The target was a Clostridium type II toxin-antitoxin system toxin of the PemK/MazF family: MNGTERGMTIKPQQKEVWVAKFPFEENNSQYKIRPVIILGTTLTDDEVEVLDIEEELEEKYLSTKITTHECRQNDKFDTIIVKWREANLNRESIARVSKTIVLERSQLLRKIGDADESDFFNILERYIEYLEEFN

The starting binder was a nanobody (VHH): DVQLQASGGGSVQAGGSLRLSCVASQNNVILFGMGWYRQVPGSQRERVALIRLRKPEYAGSVEGRFTISRDNAKNSIYLQMNNLKPEDSAVYYCRAIGFPNYWGQGTQVTVSS

Predicted complex (target, then binder):
Amino acid sequence: MNGTERGMTIKPQQKEVWVAKFPFEENNSQYKIRPVIILGTTLTDDEVEVLDIEEELEEKYLSTKITTHECRQNDKFDTIIVKWREANLNRESIARVSKTIVLERSQLLRKIGDADESDFFNILERYIEYLEEFN
Amino acid sequence: DVQLQASGGGSVQAGGSLRLSCVASQNNVILFGMGWYRQVPGSQRERVALIRLRKPEYAGSVEGRFTISRDNAKNSIYLQMNNLKPEDSAVYYCRAIGFPNYWGQGTQVTVSS
Repeated sequence: MNGTERGMTIKPQQKEVWVAKFPFEENNSQYKIRPVIILGTTLTDDEVEVLDIEEELEEKYLSTKITTHECRQNDKFDTIIVKWREANLNRESIARVSKTIVLERSQLLRKIGDADESDFFNILERYIEYLEEFN
Repeated sequence: DVQLQASGGGSVQAGGSLRLSCVASQNNVILFGMGWYRQVPGSQRERVALIRLRKPEYAGSVEGRFTISRDNAKNSIYLQMNNLKPEDSAVYYCRAIGFPNYWGQGTQVTVSS
């Protein structure tokens, strides 16, 4: 057992698809288990390497909800995940960019797969557009 | 209270250069990128330059004249603006794109003909 062996299985990374405890927007005391795509994390590779510590660090994970419900036509930021099969999702899915929240490591339960590069960049660009419109 | 401080604005004649800088005061930010935006009174802010972790992107109107760069050790980004034109006059804002989303305070750039 290696105390520094926290790499791929315990450090969620950008572009990964995970099963997560996703809280209800209005009722944070409850959540649903949903797939999410990780847009980014708070620690850089440099910070992890410099710290060189065995204890787990609390990281934050900006995560976009993935859903199989059809887009309602009023959310222009819903983004189709074209290569959902390659991402190991069970069926056609969308990233609901308007439901992008920060999750804690404990809310990320297990890795499902990796988003295709072009799907990820589409989702990220849509999120940047969302921020430009509403922030 | 995390703040982005933009500085380096000022007045310059057309064809001149300015270098803007922006310093983030916290390092617990989720970053997809940092960028520069500008706003002329009466208009919406427009994206000027965006640097993600690896490569910069520019608005077409500034490509070849402006260069964005990042100094990770200082949590800073810079915008080198060369061959400035009167239409580049604006308040320039820096932004950390991620979470939390931060806008910098703006810095005025004025280019006279």

The site comprised a helical face of the target, including Leu124, Glu125, Tyr127, Ile128, Leu131 and Glu132, and neighbouring strands and loops carrying Leu39 to Leu43, Glu55, Lys60 to Leu62 and Val102. Numbering ran sequentially along each chain, without an antibody scheme. All structures and binding effects were computed predictions, not measurements.

In trial 1, V29F and F32Y in CDR1, with I97L in CDR3, were predicted to be damaging. Neither the variant nor the starting nanobody could be placed reliably on the target, so contacts offered no explanation.

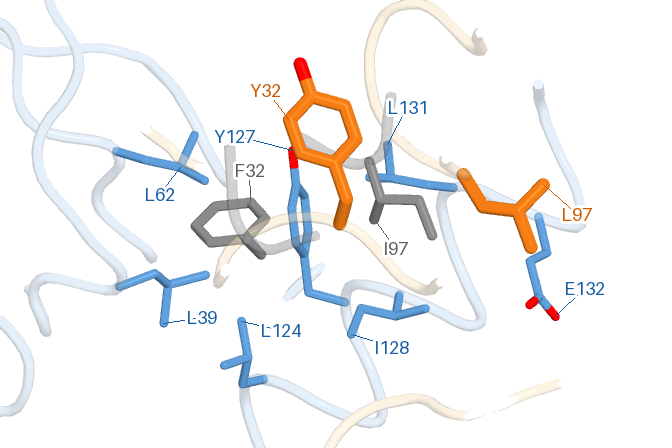
Binder edits F32Y and I97L (old side chains gray, new orange) are shown with target residues (blue) including Leu62, Tyr127 and Ile128. In every panel, a dashed line is a polar contact in that particular model; the text counts only contacts that most of the models share.

Trial 2, I97T, was predicted to bind worse than the start. The side chain became smaller and more polar, but the binding mode remained uncertain and the cause unknown.

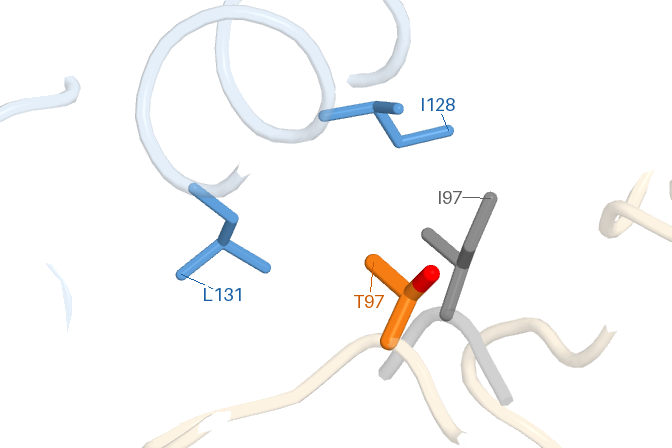
I97T is shown with target Ile128 and Leu131.

Trial 3 combined N28S, I30S and G98W, and was predicted to be damaging. Shortening two CDR1 side chains while adding bulk to CDR3 gave no dependable complex to interpret.

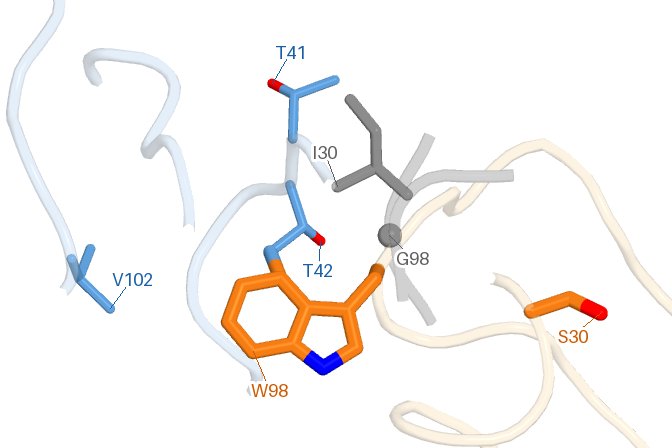
I30S and G98W are shown with target Thr41, Thr42 and Val102, with the old binder overlaid on the new pose.

With I30E, L31I and N101S in trial 4, the nanobody was predicted to bind worse. Its placement was again unresolved, and the starting design remained the parent sequence, the best so far.

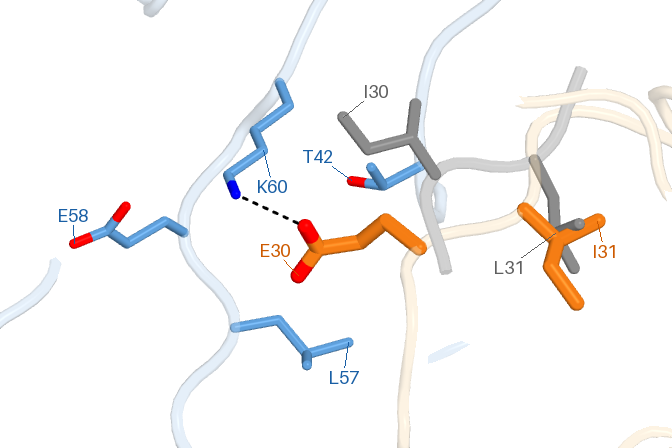
I30E and L31I are shown with target Thr42, Leu57, Glu58 and Lys60, with the old binder overlaid on the new pose.

Trial 5, F32L, was predicted to bind far better. A defined binding mode emerged, with binder Leu32 nestled against target Leu39, Leu62, Leu124 and Tyr127. This hydrophobic patch between strands and helix probably accommodated a branched aliphatic side chain more readily than an aromatic ring. The variant became the parent sequence.

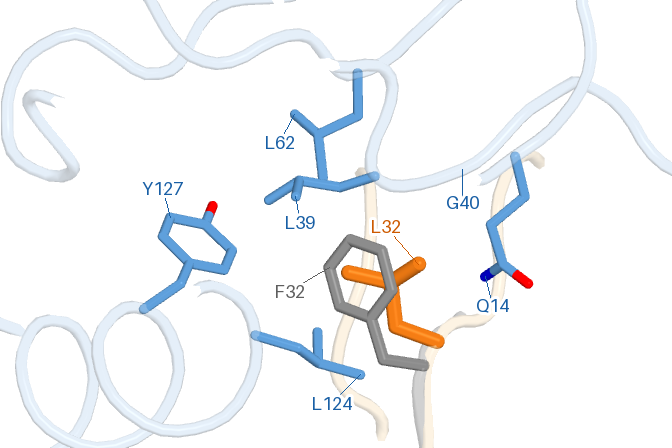
F32L is shown with target Leu39, Leu62, Leu124 and Tyr127.

In trial 6, F99W was predicted to be tolerated, with no clear gain. Binder Phe99 had touched target Lys60 and Val102; tryptophan kept only Val102, while binder Ile30 gained target Thr42. A larger aromatic apparently fitted, but it was not retained.

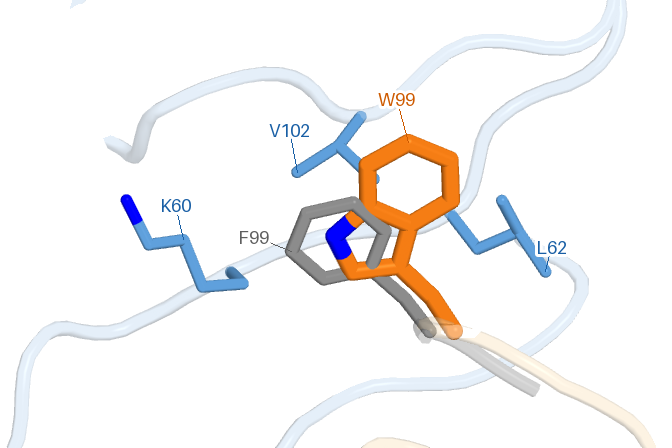
F99W is shown with target Lys60, Leu62 and Val102.

The modelled interface deteriorated with I30A in trial 7. Binder Ile30 had rested against target Gly40, Thr41, Lys60, Tyr61 and Leu62, whereas alanine only grazed Thr41 and Thr42. A methyl group was probably too small to cover this surface, even though binder Phe99 took over contact with target Gly40 and Leu62.

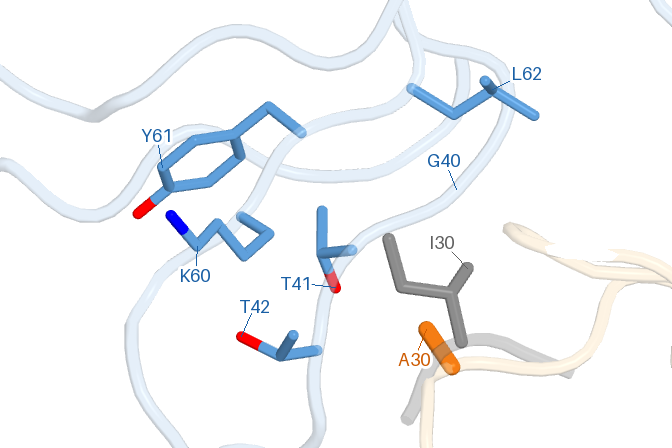
I30A is shown with target Gly40 to Thr42 and Lys60 to Leu62.

Trial 8 introduced I30E, K55R and I97F, and was predicted to bind worse. Binder Glu30 exchanged isoleucine's packing for hydrogen bonds to the target Thr41 backbone, while binder position 55 made no lasting contact before or after. Binder Phe97 reached beyond target Ile128 to Leu131 and Glu132. Elsewhere, binder Leu32 and Leu50 parted from target Leu62 and Ile128, respectively, and binder Arg47 lost its salt bridge to target Glu125. These losses may have outweighed the gains.

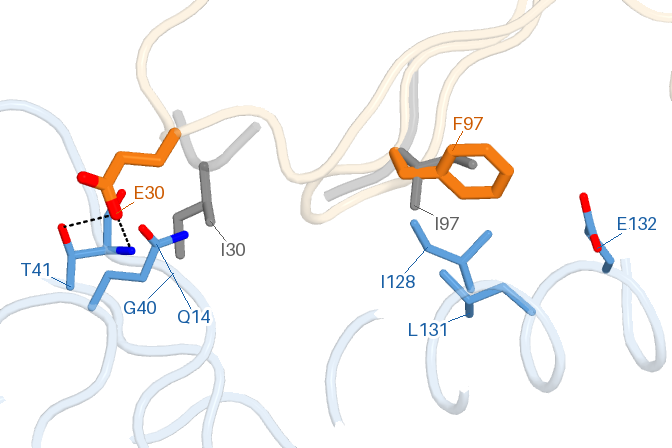
I30E and I97F are shown with target Thr41, Ile128, Leu131 and Glu132, with the old binder overlaid on the new pose.

In trial 9, N28K, I97F and P100G together improved the modelled interface. Binder Asn28 had only brushed target Leu43; lysine formed a backbone hydrogen bond with it, a salt bridge to target Glu55 and packing against Leu57, as suited a long chain with a positive tip. Binder Phe97 again spanned target Ile128, Leu131 and Glu132, and binder Gly100 lightly touched the helix where proline had made no stable contact. The nanobody shifted, its Ile30 trading packing for a backbone hydrogen bond to target Thr41. The edits' contributions could not be separated, and all three entered the parent sequence.

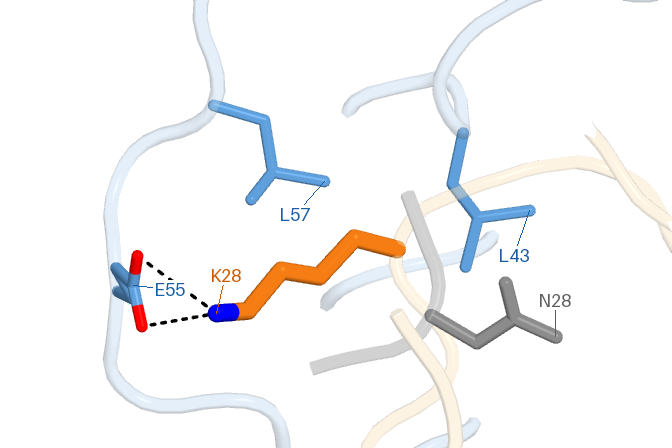
N28K is shown with target Leu43, Glu55 and Leu57.

Trial 10, with R52S, F99L and N101L, was predicted to bind far worse. Binder Ser52 could not replace arginine's salt bridge to target Glu125. Binder Phe99 had spread across the target strands, but leucine held only Leu62. Binder Leu101 added target Leu131 to its Asn135 contact, apparently too little to offset the lost charge pairing and aromatic surface.

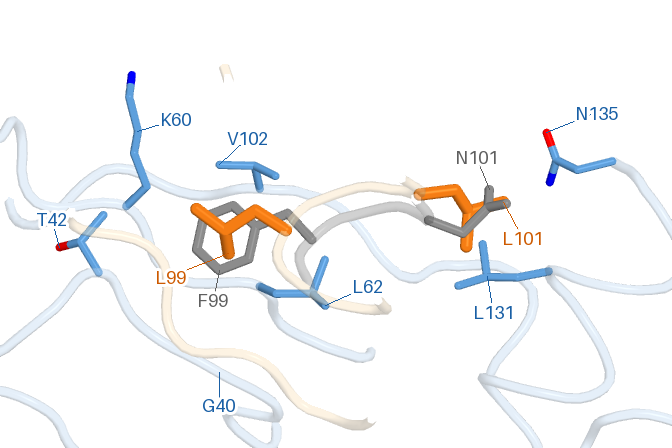
F99L and N101L are shown with target Leu62, Val102, Leu131 and Asn135.

With K28N, I30E and F99S in trial 11, the modelled interface deteriorated. Binder Asn28 kept the backbone bond to target Leu43 but lost Glu55 and Leu57, while binder Glu30 still hydrogen-bonded to target Thr41. Binder Ser99 merely skimmed target Leu62, Val102 and Tyr127. Removal of the salt bridge, the ring or both was the likely cost.

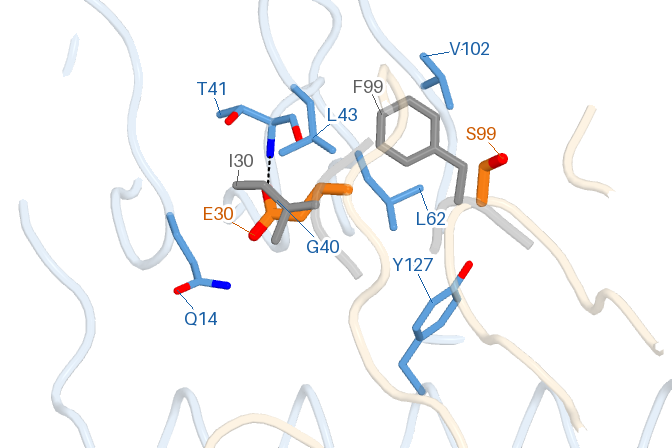
F99S and I30E are shown with target Thr41, Leu62, Val102 and Tyr127.

In trial 12, K55R, G98A and N101S were predicted to be advantageous. Binder position 101 moved its contact from target Asn135 to Leu131. Binder Arg55 remained unengaged, and Ala98, like glycine, made only glancing contact with target Leu62 and Tyr127. Binder Ile30 gained packing against target Gly40 and Leu43. These modest changes did not single out a cause, and all three edits joined the parent sequence.

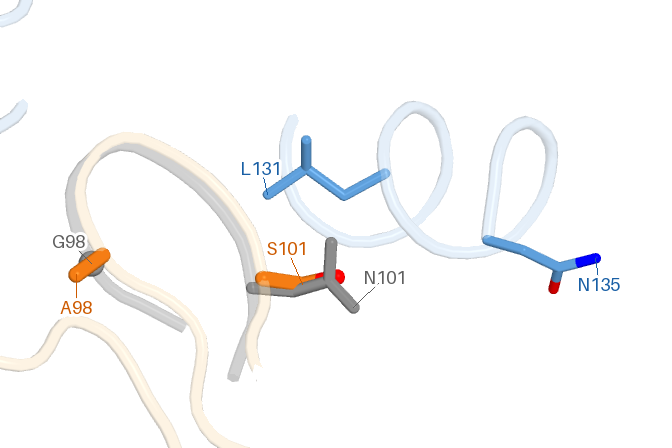
N101S and G98A are shown with target Leu131 and Asn135.

Trial 13, I30F, was predicted to be damaging. Binder Ile30 had contacted target Gln14, Gly40 and Leu43 while pairing its backbone with Thr41. Phenylalanine only leaned against target Thr41, and the salt bridge from binder Lys28 to target Glu55 disappeared. The bulky ring may have displaced CDR1.

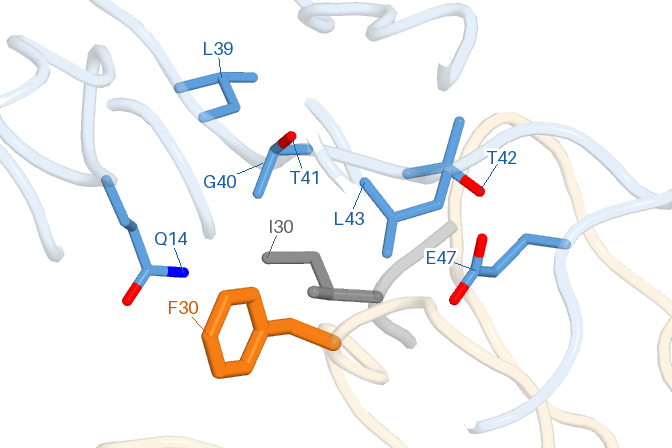
I30F is shown with target Gln14, Gly40, Thr41 and Leu43.

In trial 14, I30E alone was predicted to be tolerated, leaving the parent sequence unchanged. Binder Glu30 lost isoleucine's packing but preserved the backbone pairing with target Thr41 and added a side-chain hydrogen bond to that backbone. This perhaps compensated for the packing and for a lost bond between binder Phe99 and target Tyr127.

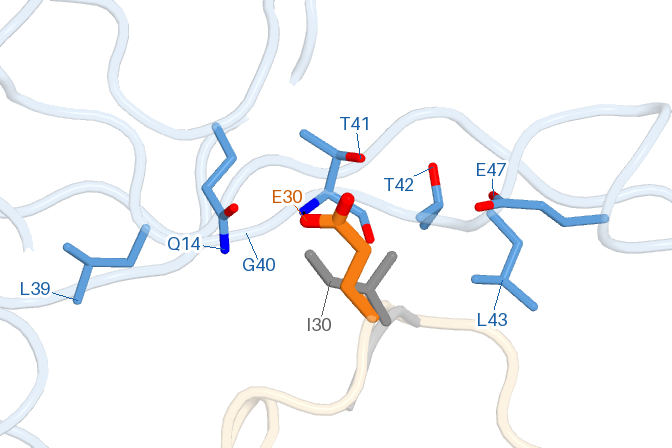
I30E is shown with target Gln14, Gly40, Thr41 and Leu43.

Trial 16 and trial 15 each started from that same parent sequence. In trial 15, K28E, R54F and G100D were predicted to be severely damaging. Binder Lys28 had paired with target Glu55, binder Arg54 had lain against target Phe121, and binder Gly100 had grazed target Tyr127 and Leu131. The variant could not be positioned reliably, so repulsion between its new carboxylates and the acidic site was only a plausible explanation.

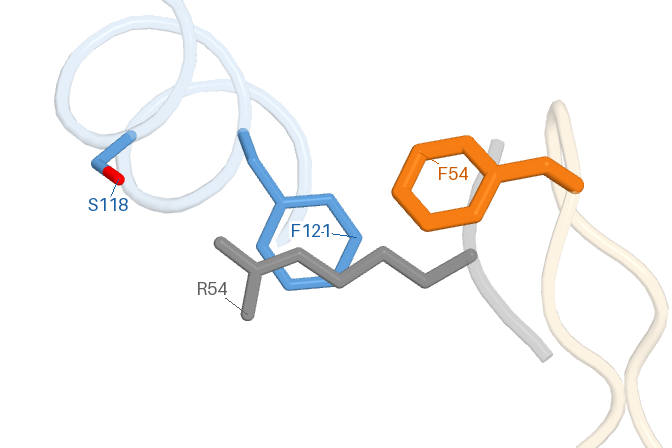
R54F is shown with target Ser118 and Phe121, with the variant overlaid on the earlier pose.

With F99L alone in trial 16, the nanobody was predicted to bind worse. Leucine retained target Thr41, Lys60 and Leu62 but lost Gly40, Tyr61 and Val102, along with the hydrogen bond from the binder backbone to target Tyr127. Together with the earlier tolerance of tryptophan, this suggested a need for a broad aromatic side chain.

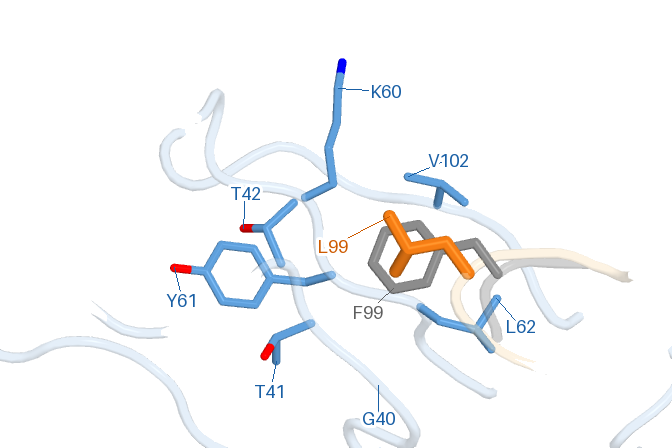
F99L is shown with target Gly40, Lys60, Tyr61, Leu62 and Val102.

The best design came from trial 12, carried N28K, F32L, K55R, I97F, G98A, P100G and N101S, and was predicted to bind far better than the start: DVQLQASGGGSVQAGGSLRLSCVASQNKVILLGMGWYRQVPGSQRERVALIRLRRPEYAGSVEGRFTISRDNAKNSIYLQMNNLKPEDSAVYYCRAFAFGSYWGQGTQVTVSS

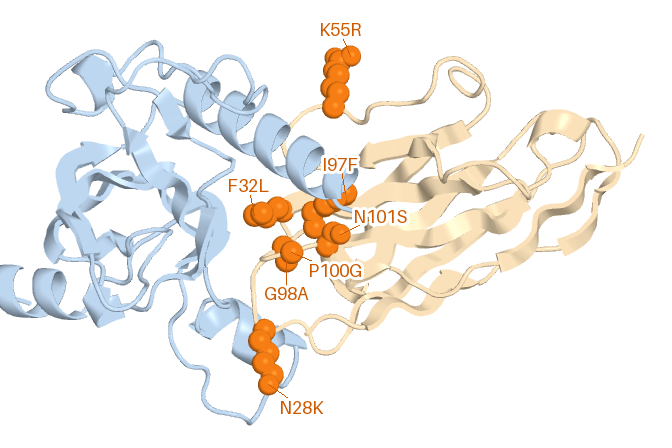
The final complex is shown with the target pale blue, the binder pale orange and side chains differing from the start as orange spheres.

Overall, the predictions favored a hydrophobic centre flanked by positive charges. Single edits gave the clearest evidence: binder position 32 preferred leucine to phenylalanine against target Leu124 and Tyr127, and binder position 99 preferred an aromatic ring across the target strands. Binder position 30 accepted a medium-sized side chain, isoleucine or glutamate, with its backbone paired to target Thr41.

Support for the rest came from combined edits and modelled contacts. Binder Phe97 covered target Ile128 and Leu131, and binder Leu53 met target Phe120, Phe121 and Leu124. Binder Lys28, Arg52 and framework Arg47 formed salt bridges with target Glu55, Glu125 and Glu132, respectively, while binder Tyr37 and Arg95 added hydrogen bonds to the helix.

In the binder, the predictions argued against alanine or phenylalanine at position 30, phenylalanine at 32, smaller non-aromatic residues at 99 and, less directly, removing or reversing the positive charges that faced the target's glutamates.